# Editing a minibinder against a bacterial NusG-like domain

Target, a bacterial NusG-like N-terminal domain-containing protein: MRSALCEVLKMNLWYVIQTKPKRETVADSYLSTKGVEIFSPLIESFTTRNGRMGKELKPLFPGYIFGKFDLEQNYPLVRWGRGVKNVLGFGGYPISISDEVVEVIKERTDTQGIVRIKQKFKPNDVIRIKTGPLKDLLGIFERWASDNERVRVLLNLIGYQPAVEIHYSMIEKVA

Starting binder, 78 residues: MERRRRRRRRLIKRLQKILRKQYREANEQFFIRLEAIFKNKENKEERKEKKKEAKKEFKEYVREIYRMIFKALFPIFK

Backbone model:
Amino acid sequence: MRSALCEVLKMNLWYVIQTKPKRETVADSYLSTKGVEIFSPLIESFTTRNGRMGKELKPLFPGYIFGKFDLEQNYPLVRWGRGVKNVLGFGGYPISISDEVVEVIKERTDTQGIVRIKQKFKPNDVIRIKTGPLKDLLGIFERWASDNERVRVLLNLIGYQPAVEIHYSMIEKVA
Amino acid sequence: MERRRRRRRRLIKRLQKILRKQYREANEQFFIRLEAIFKNKENKEERKEKKKEAKKEFKEYVREIYRMIFKALFPIFK
């Protein structure tokens, strides 16, 4: 079907929108308010300061968000929107991405659009402590705690195997 | 182990299918616009150089999309 009628139909396709540095939320809010479907995935990032665990959310793709819109009707609105630097493509021409790409990314996020990184640990997996005063000690993964963020591990100390409960991001699987 | 190995194979096959489709659709859009850009270029050598630069830019676009897909699927890999 290649007719003039097809050319007037609205075609909402996904595009990668490049934002100004650290303006992902600004662009998301602005374009969303204007009726553009936006997908702006986040990822959990953990930091340790003085033995304290800090949690924050960062853009999964710094400087990029996804927008679904009709290029012919909405390009100027998106291109010159608040916080927008460009729409990815070549030579000034946006190239759309397939729905399947966006869906694969969405499948890795929760209902809030957040990628939560949890290593799959099985009982008796050998683990190592990555940070803190117990750094580099080996142990055995026993089970997840009730909050599903902390893990119960049995440490291998000389003549002593204490159980400790620590955040899952503080351990890594050895074997 | 058999279950983990089968699951990995399915993920790889799915990824290959998605990447193939994405490349095909992006490449089609690239060539349509490339032809439109260079319709009025009469200088053969100038067209050749512009096409070479456009292909380089398109490869960069494809590379960025692949990077995003892989980061989403394997977020602990760099």

The site is largely hydrophobic. The binder's two helices cover target Leu88, Phe90, Ile95 and Ile97, then run along a target helix bearing Val101, Val104, Ile105 and Arg108. Helix 2 also meets target Leu60, Phe61, Tyr64 and Phe66 before ending in a loop.

Every structure here is computed, and every binding outcome is inferred from those models, not measured. Each mutant is made from, and compared with, the best design so far.

## 1. Q29P+F30Y+K71S+L73M

Does Q29P+F30Y+K71S+L73M cost us anything in binding?

Prediction: Yes, much binding is lost, and no reliable pose emerges. In the starting binder, Gln29 hydrogen-bonds to target Ser96, Phe30 rests on target Phe90, Lys71 bonds to the target Leu60 backbone, and Leu73 meets target Val104 and Arg108. Proline may disrupt helix 1, but no edit is tested alone.

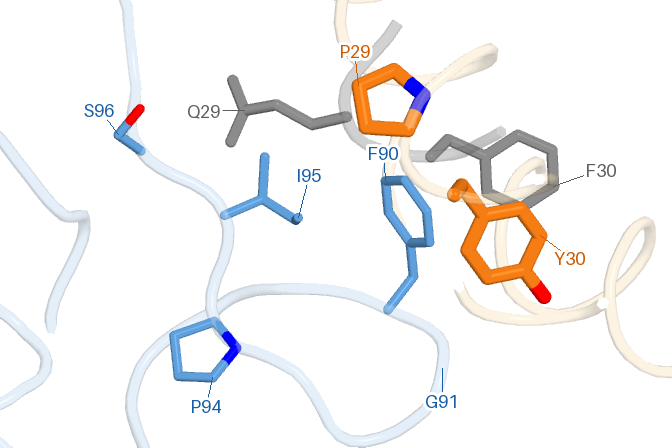
Q29P+F30Y near target Phe90, Ile95 and Ser96, with old side chains gray, new ones orange and target residues blue. Dashes in these pictures mark polar contacts in a single prediction; only those that persist from model to model count as bonds in the text.

## 2. A72L

Is A72L better, worse or the same for binding?

Prediction: Much better. In helix 2, binder Ala72 reaches only target Ile105, whereas leucine also reaches Val104 and Arg108. The larger hydrophobic side chain probably fills space against the target helix. A72L is carried forward.

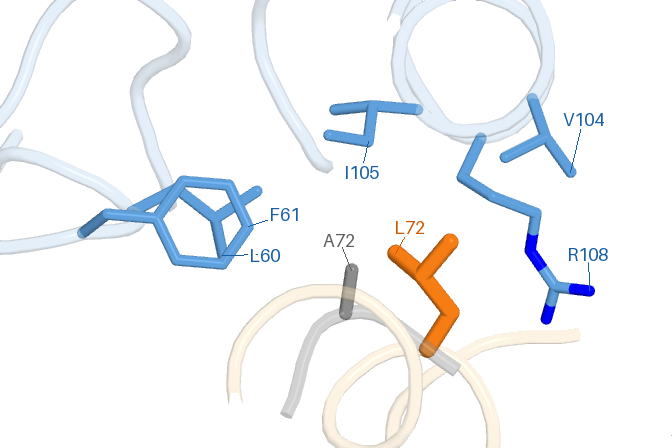
A72L beside target Val104, Ile105 and Arg108.

## 3. A36E+A54I+Y61F+E64I

What's the likely effect of A36E+A54I+Y61F+E64I?

Prediction: Likely a gain in binding. In helix 2, binder Phe61 gives up tyrosine's hydrogen bonds to the target backbone but adds packing on target Phe90 and Ile97. Binder Ile64 settles against target Tyr64 and Leu88, which glutamate only grazed. Binder Ile54 adds target Gly91, while binder Glu36 just brushes target Tyr93.

Broader hydrophobic contact plausibly outweighs the lost bonds, though no single edit can take the credit. All four are carried forward.

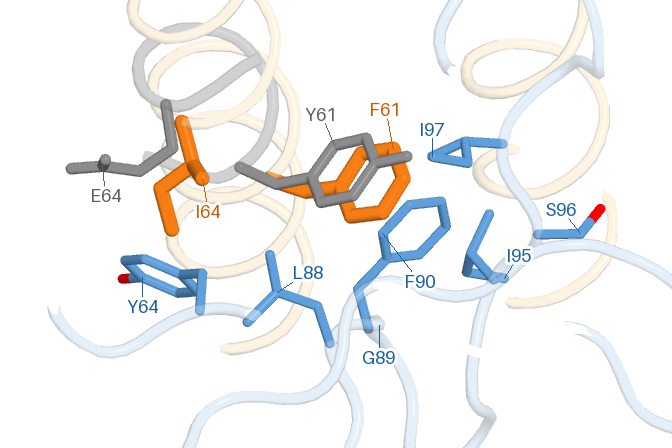
Y61F+E64I near target Tyr64, Leu88, Phe90 and Ile97.

## 4. E25I+E36D+F61I+L72Y

Does E25I+E36D+F61I+L72Y cost us any binding?

Prediction: Yes, binding is lost, and the pose shifts. Binder Tyr72 leaves leucine's place on the target helix for target Phe61 and Pro62, perhaps because its ring is too bulky. Binder Ile61 loses target Ile97. Binder Asp36 gains a hydrogen bond to target Tyr93, while binder Ile25 stays peripheral.

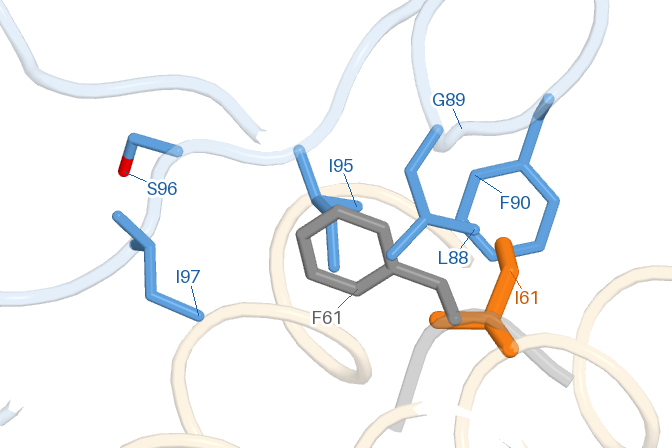
F61I beside target Leu88, Phe90, Ile95 and Ile97.

## 5. K71H

Does K71H leave binding better, worse or the same?

Prediction: Worse. Binder Lys71, late in helix 2, lies against target Leu60 and Phe61 and hydrogen-bonds to the Leu60 backbone. Histidine keeps only the contact with target Phe61, suggesting that lysine's long, flexible reach matters.

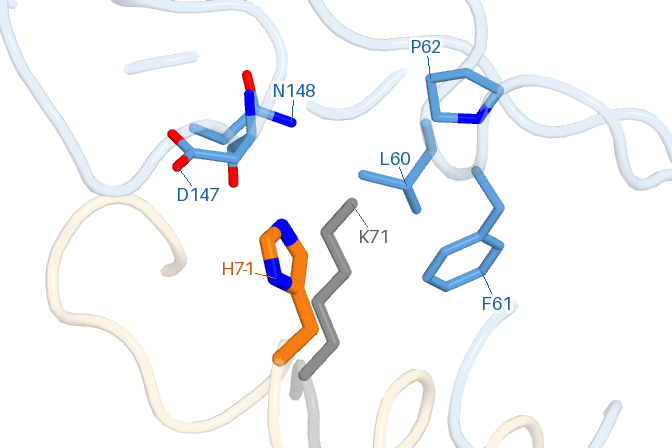
K71H near target Leu60, Phe61 and Pro62.

## 6. L15Q+E25S+F77M+K78S

What's the likely effect of L15Q+E25S+F77M+K78S?

Prediction: Likely a loss in binding. In the binder's end loop, Phe77 nestles against target Leu60, Arg108 and Val115, whereas methionine finds no lasting contact. That is the likeliest cause, since binder Gln15 still meets target Val104 and binder positions 25 and 78 had little contact to lose.

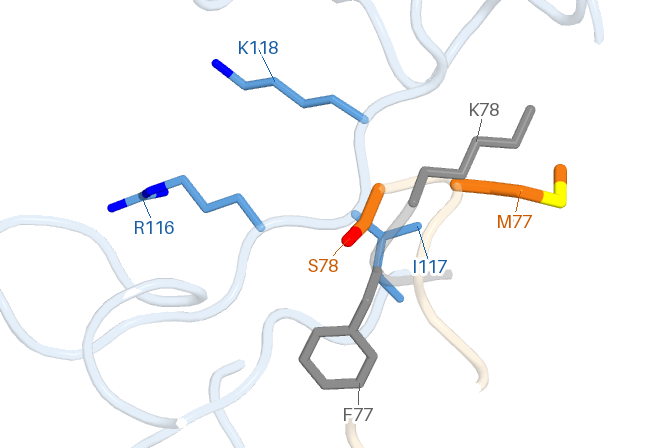
F77M+K78S near target Arg116, Ile117 and Lys118, with the old binder laid onto the new pose.

## 7. Q22N+E25V+I54S+F58L

Does Q22N+E25V+I54S+F58L cost us anything?

Prediction: Yes, binding is lost. Binder Asn22 keeps glutamine's hydrogen bond to the target Ser98 backbone but loses target Ile97, and binder Val25 makes no stable contact. Binder Ser54 loses target Gly91, and binder Leu58 only skims target Phe90. Thinner packing may be responsible, even though binder Gln29 regains hydrogen bonds to target Ser96.

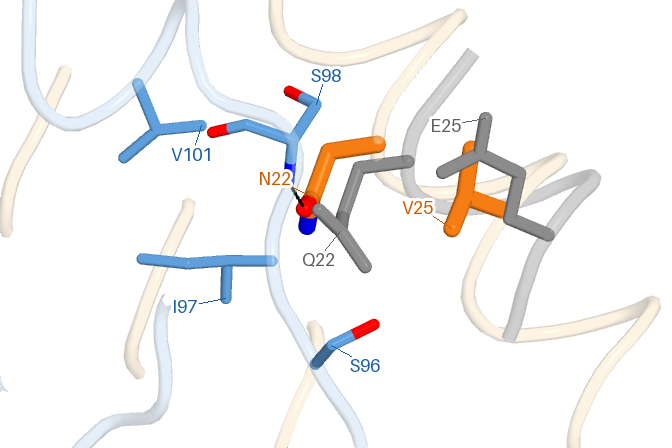
Q22N+E25V near target Ile97, Ser98 and Val101.

## 8. Q22T+M68I+L72M+F77E

Is Q22T+M68I+L72M+F77E better, worse or the same?

Prediction: Worse. Binder Thr22 loses the bond to target Ser98, and binder Ile68 no longer reaches target Tyr64. Binder Met72 trades target Val104 for target Phe61, while charged binder Glu77 loses the contacts phenylalanine made. Any of these could contribute.

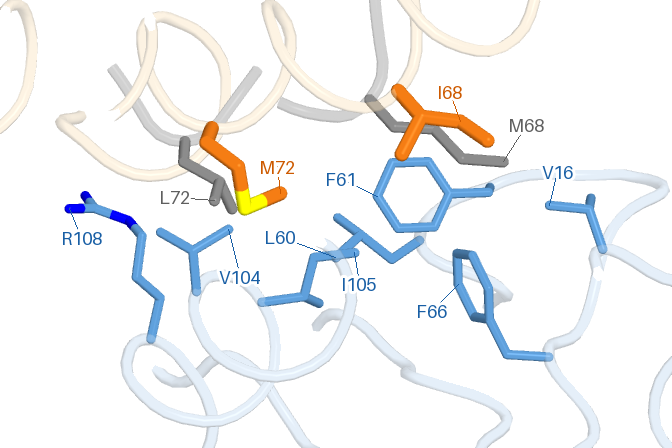
L72M+M68I near target Phe61, Phe66, Val104 and Ile105.

## 9. I18E+F58Y+L72M+P75R

What's the likely effect of I18E+F58Y+L72M+P75R?

Prediction: Likely a large loss in binding, with no dependable pose. Binder Ile18, in helix 1, had covered target Glu100, Val101 and Val104. Glutamate there would put a negative charge beside an acid and against hydrophobic residues. The other edits also alter contacts, with target Phe90, Val104 and Tyr168 among them, so the cause is uncertain.

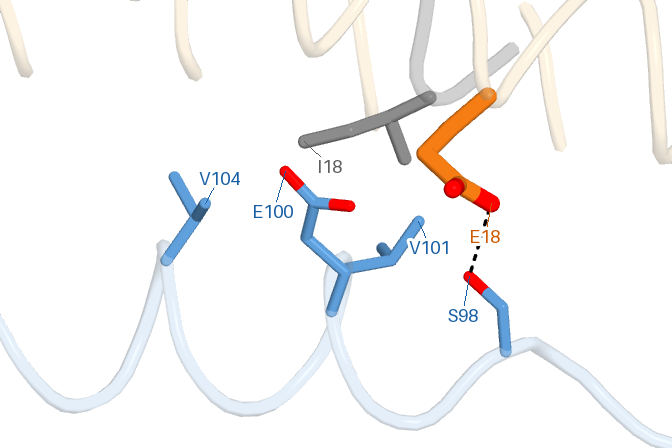
I18E beside target Glu100, Val101 and Val104.

## 10. Q22L+F30M+P75F+K78W

Does Q22L+F30M+P75F+K78W cost us any binding?

Prediction: Yes, a great deal. Binder Leu22 cannot make glutamine's hydrogen bond, binder Met30 meets target Phe90 without a ring, and binder Lys21 loses its salt bridge to target Glu100. In the loop, binder Phe75 finds target Ile43 and Leu60, and binder Trp78 finds target Ile117, Lys120 and Tyr168. These additions apparently cannot offset the changes along helix 1.

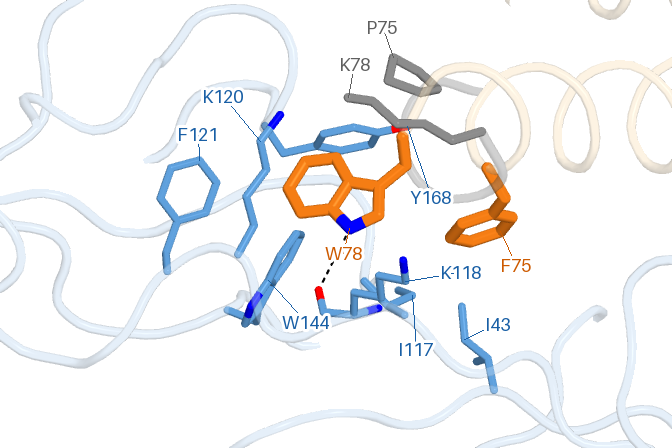
K78W+P75F near target Ile43, Ile117, Lys120 and Tyr168.

## 11. I37H

Is I37H better, worse or the same for binding?

Prediction: Much worse. Binder Ile37, in helix 1, has no persistent target contact in the best design so far, and histidine only grazes target Gly91. The contacts do not explain the drop. Isoleucine may help hold the binder's helices together.

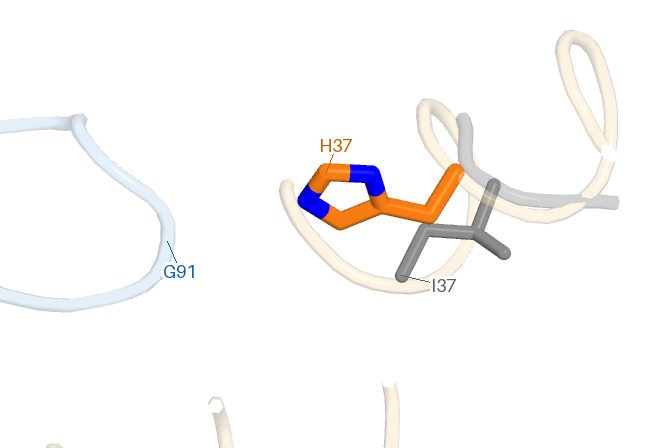
I37H near target Gly91.

## 12. A26D

What's the likely effect of A26D?

Prediction: Likely a large loss in binding. Binder Ala26, in helix 1, sits just within reach of target Phe90. Aspartate also brushes target Ile95 and Ser96, with no hydrogen bond or salt bridge. An unpaired charge beside this hydrophobic patch is probably costly.

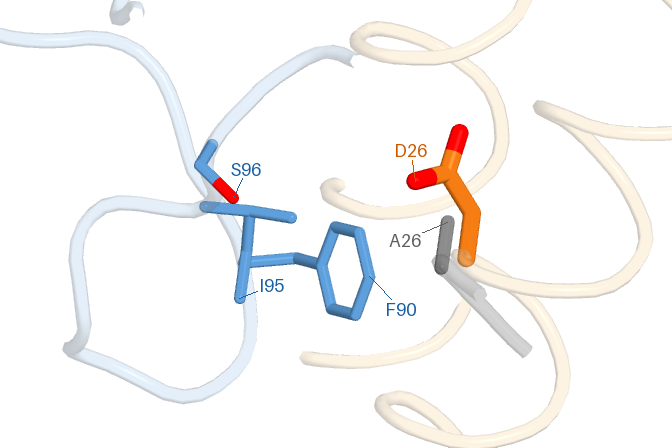
A26D beside target Phe90, Ile95 and Ser96.

## 13. K78N

Does K78N cost us anything in binding?

Prediction: No cost; binding holds. Lysine and asparagine alike only brush target Arg108, so the binder's last residue seems to contribute little. The edit is not kept.

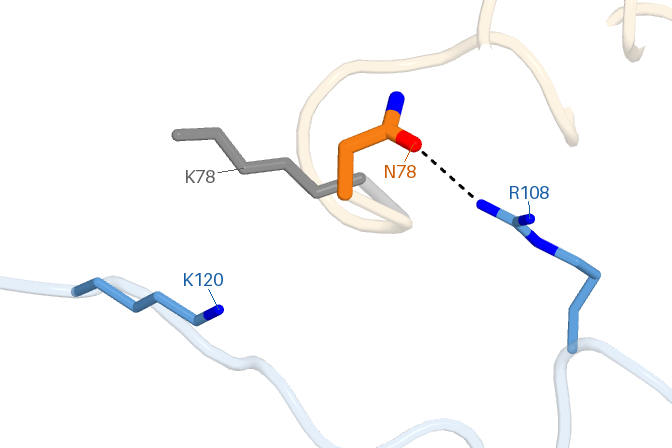
K78N near target Arg108 and Lys120.

## 14. R33V

Does R33V leave binding better, worse or the same?

Prediction: About the same. In helix 1, binder Val33 meets target Phe90, Gly91 and Tyr93 just as arginine does, suggesting that packing matters here more than charge. The edit is not kept.

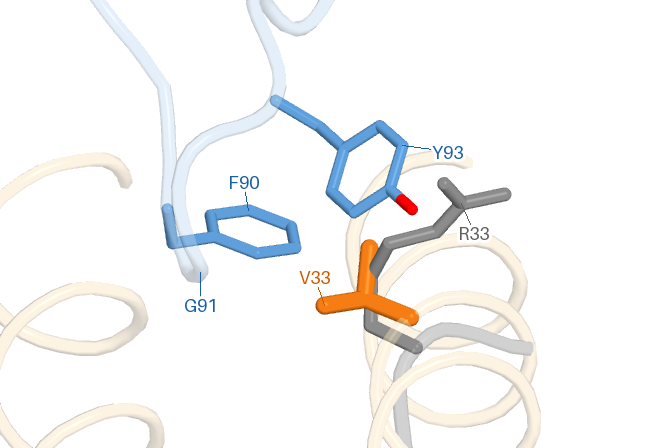
R33V beside target Phe90, Gly91 and Tyr93.

## 15. E36S+F74L+I76V+K78S

What's the likely effect of E36S+F74L+I76V+K78S?

Prediction: Likely no real change. Binder Ser36 drops a faint contact with target Tyr93, binder Leu74 loosens from target Glu149, and binder Ser78 still grazes target Arg108. Binder Val76 trades target Asn148 for Ile43 and Ile117. These edge positions appear tolerant, and the edits are not kept.

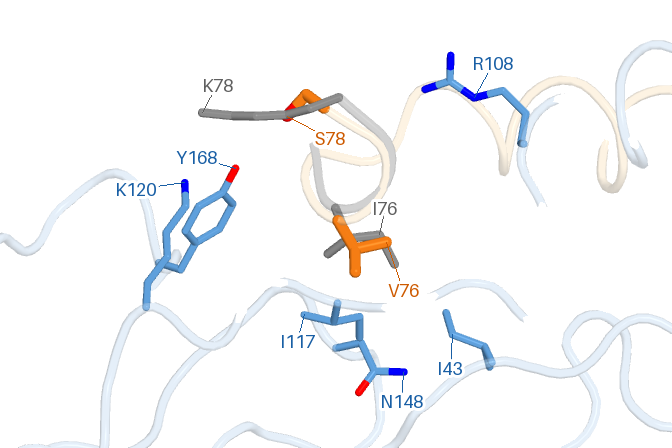
I76V+K78S near target Ile43, Arg108, Ile117 and Asn148.

## 16. F30H

Does F30H cost us any binding?

Prediction: Yes, much binding is lost. Binder His30 still touches target Phe90, but binder Gln29 and Phe61 no longer do. A fully nonpolar ring probably holds this cluster together, which also fits the poor predictions for the mutants containing F30Y and F30M.

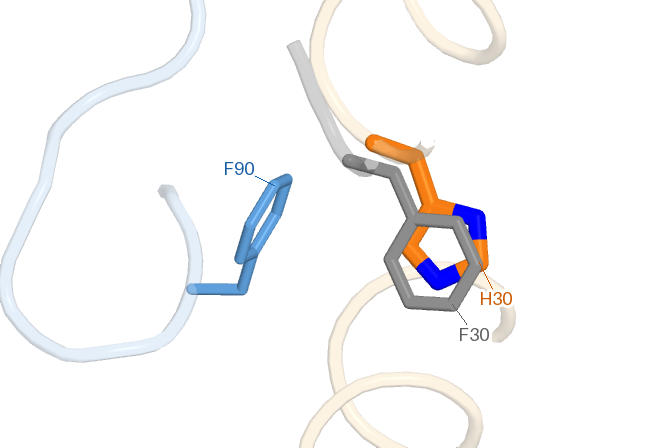
F30H beside target Phe90.

## 17. R33K+E57F+F58Y+F77Y

Is R33K+E57F+F58Y+F77Y better, worse or the same?

Prediction: Much worse, and the model settles on no trustworthy pose. E57F removes the side chain that hydrogen-bonds to the target Gly91 backbone. F58Y and F77Y add hydroxyls to rings that lay against target Phe90 and Val115, respectively. R33K is conservative, but the edits' effects cannot be separated.

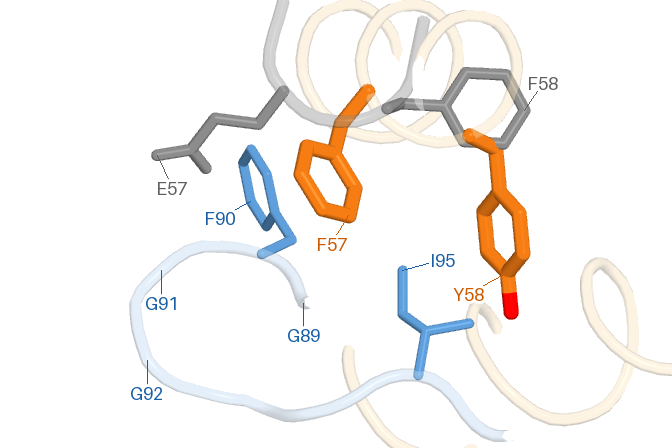
E57F+F58Y near target Phe90, Gly91 and Ile95.

## What this target wants

The best design overall is mutant 3, carrying A36E+A54I+Y61F+E64I+A72L. It has a confidently modelled interface and is predicted to bind much better than the starting binder.

Final binder: MERRRRRRRRLIKRLQKILRKQYREANEQFFIRLEEIFKNKENKEERKEKKKEIKKEFKEFVRIIYRMIFKLLFPIFK

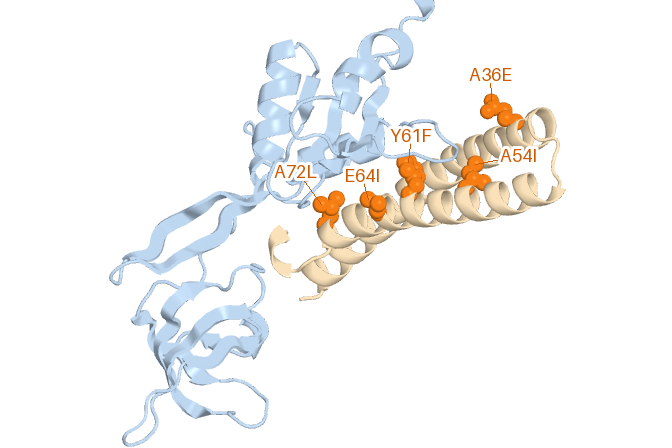
The final complex, with the target pale blue, the binder pale orange and side chains that differ from the start as orange spheres.

The predictions favor close hydrophobic cover of target Phe90 and its neighbors, supplied by binder Phe30, Ile54, Phe58 and Phe61, with binder Ile64 and Met68 against target Tyr64. Along the target helix they favor binder Ile18 and Leu72, with Phe77 in the end loop. Of these, only Phe30 and Leu72 are supported by single edits.

The favored polar contacts join binder Lys71, Gln22 and Glu57 to the target backbone, and binder Arg14 and Lys21 to target Glu107 and Glu100. Only Lys71 is tested alone.

Binder positions 33, 36, 74, 76 and 78 tolerate some substitutions. The predictions argue against aspartate at binder position 26 and histidine at 30, 37 or 71. Less firmly, they argue against glutamate at 18, tyrosine at 58 or 72, and replacing Gln22 or Phe77.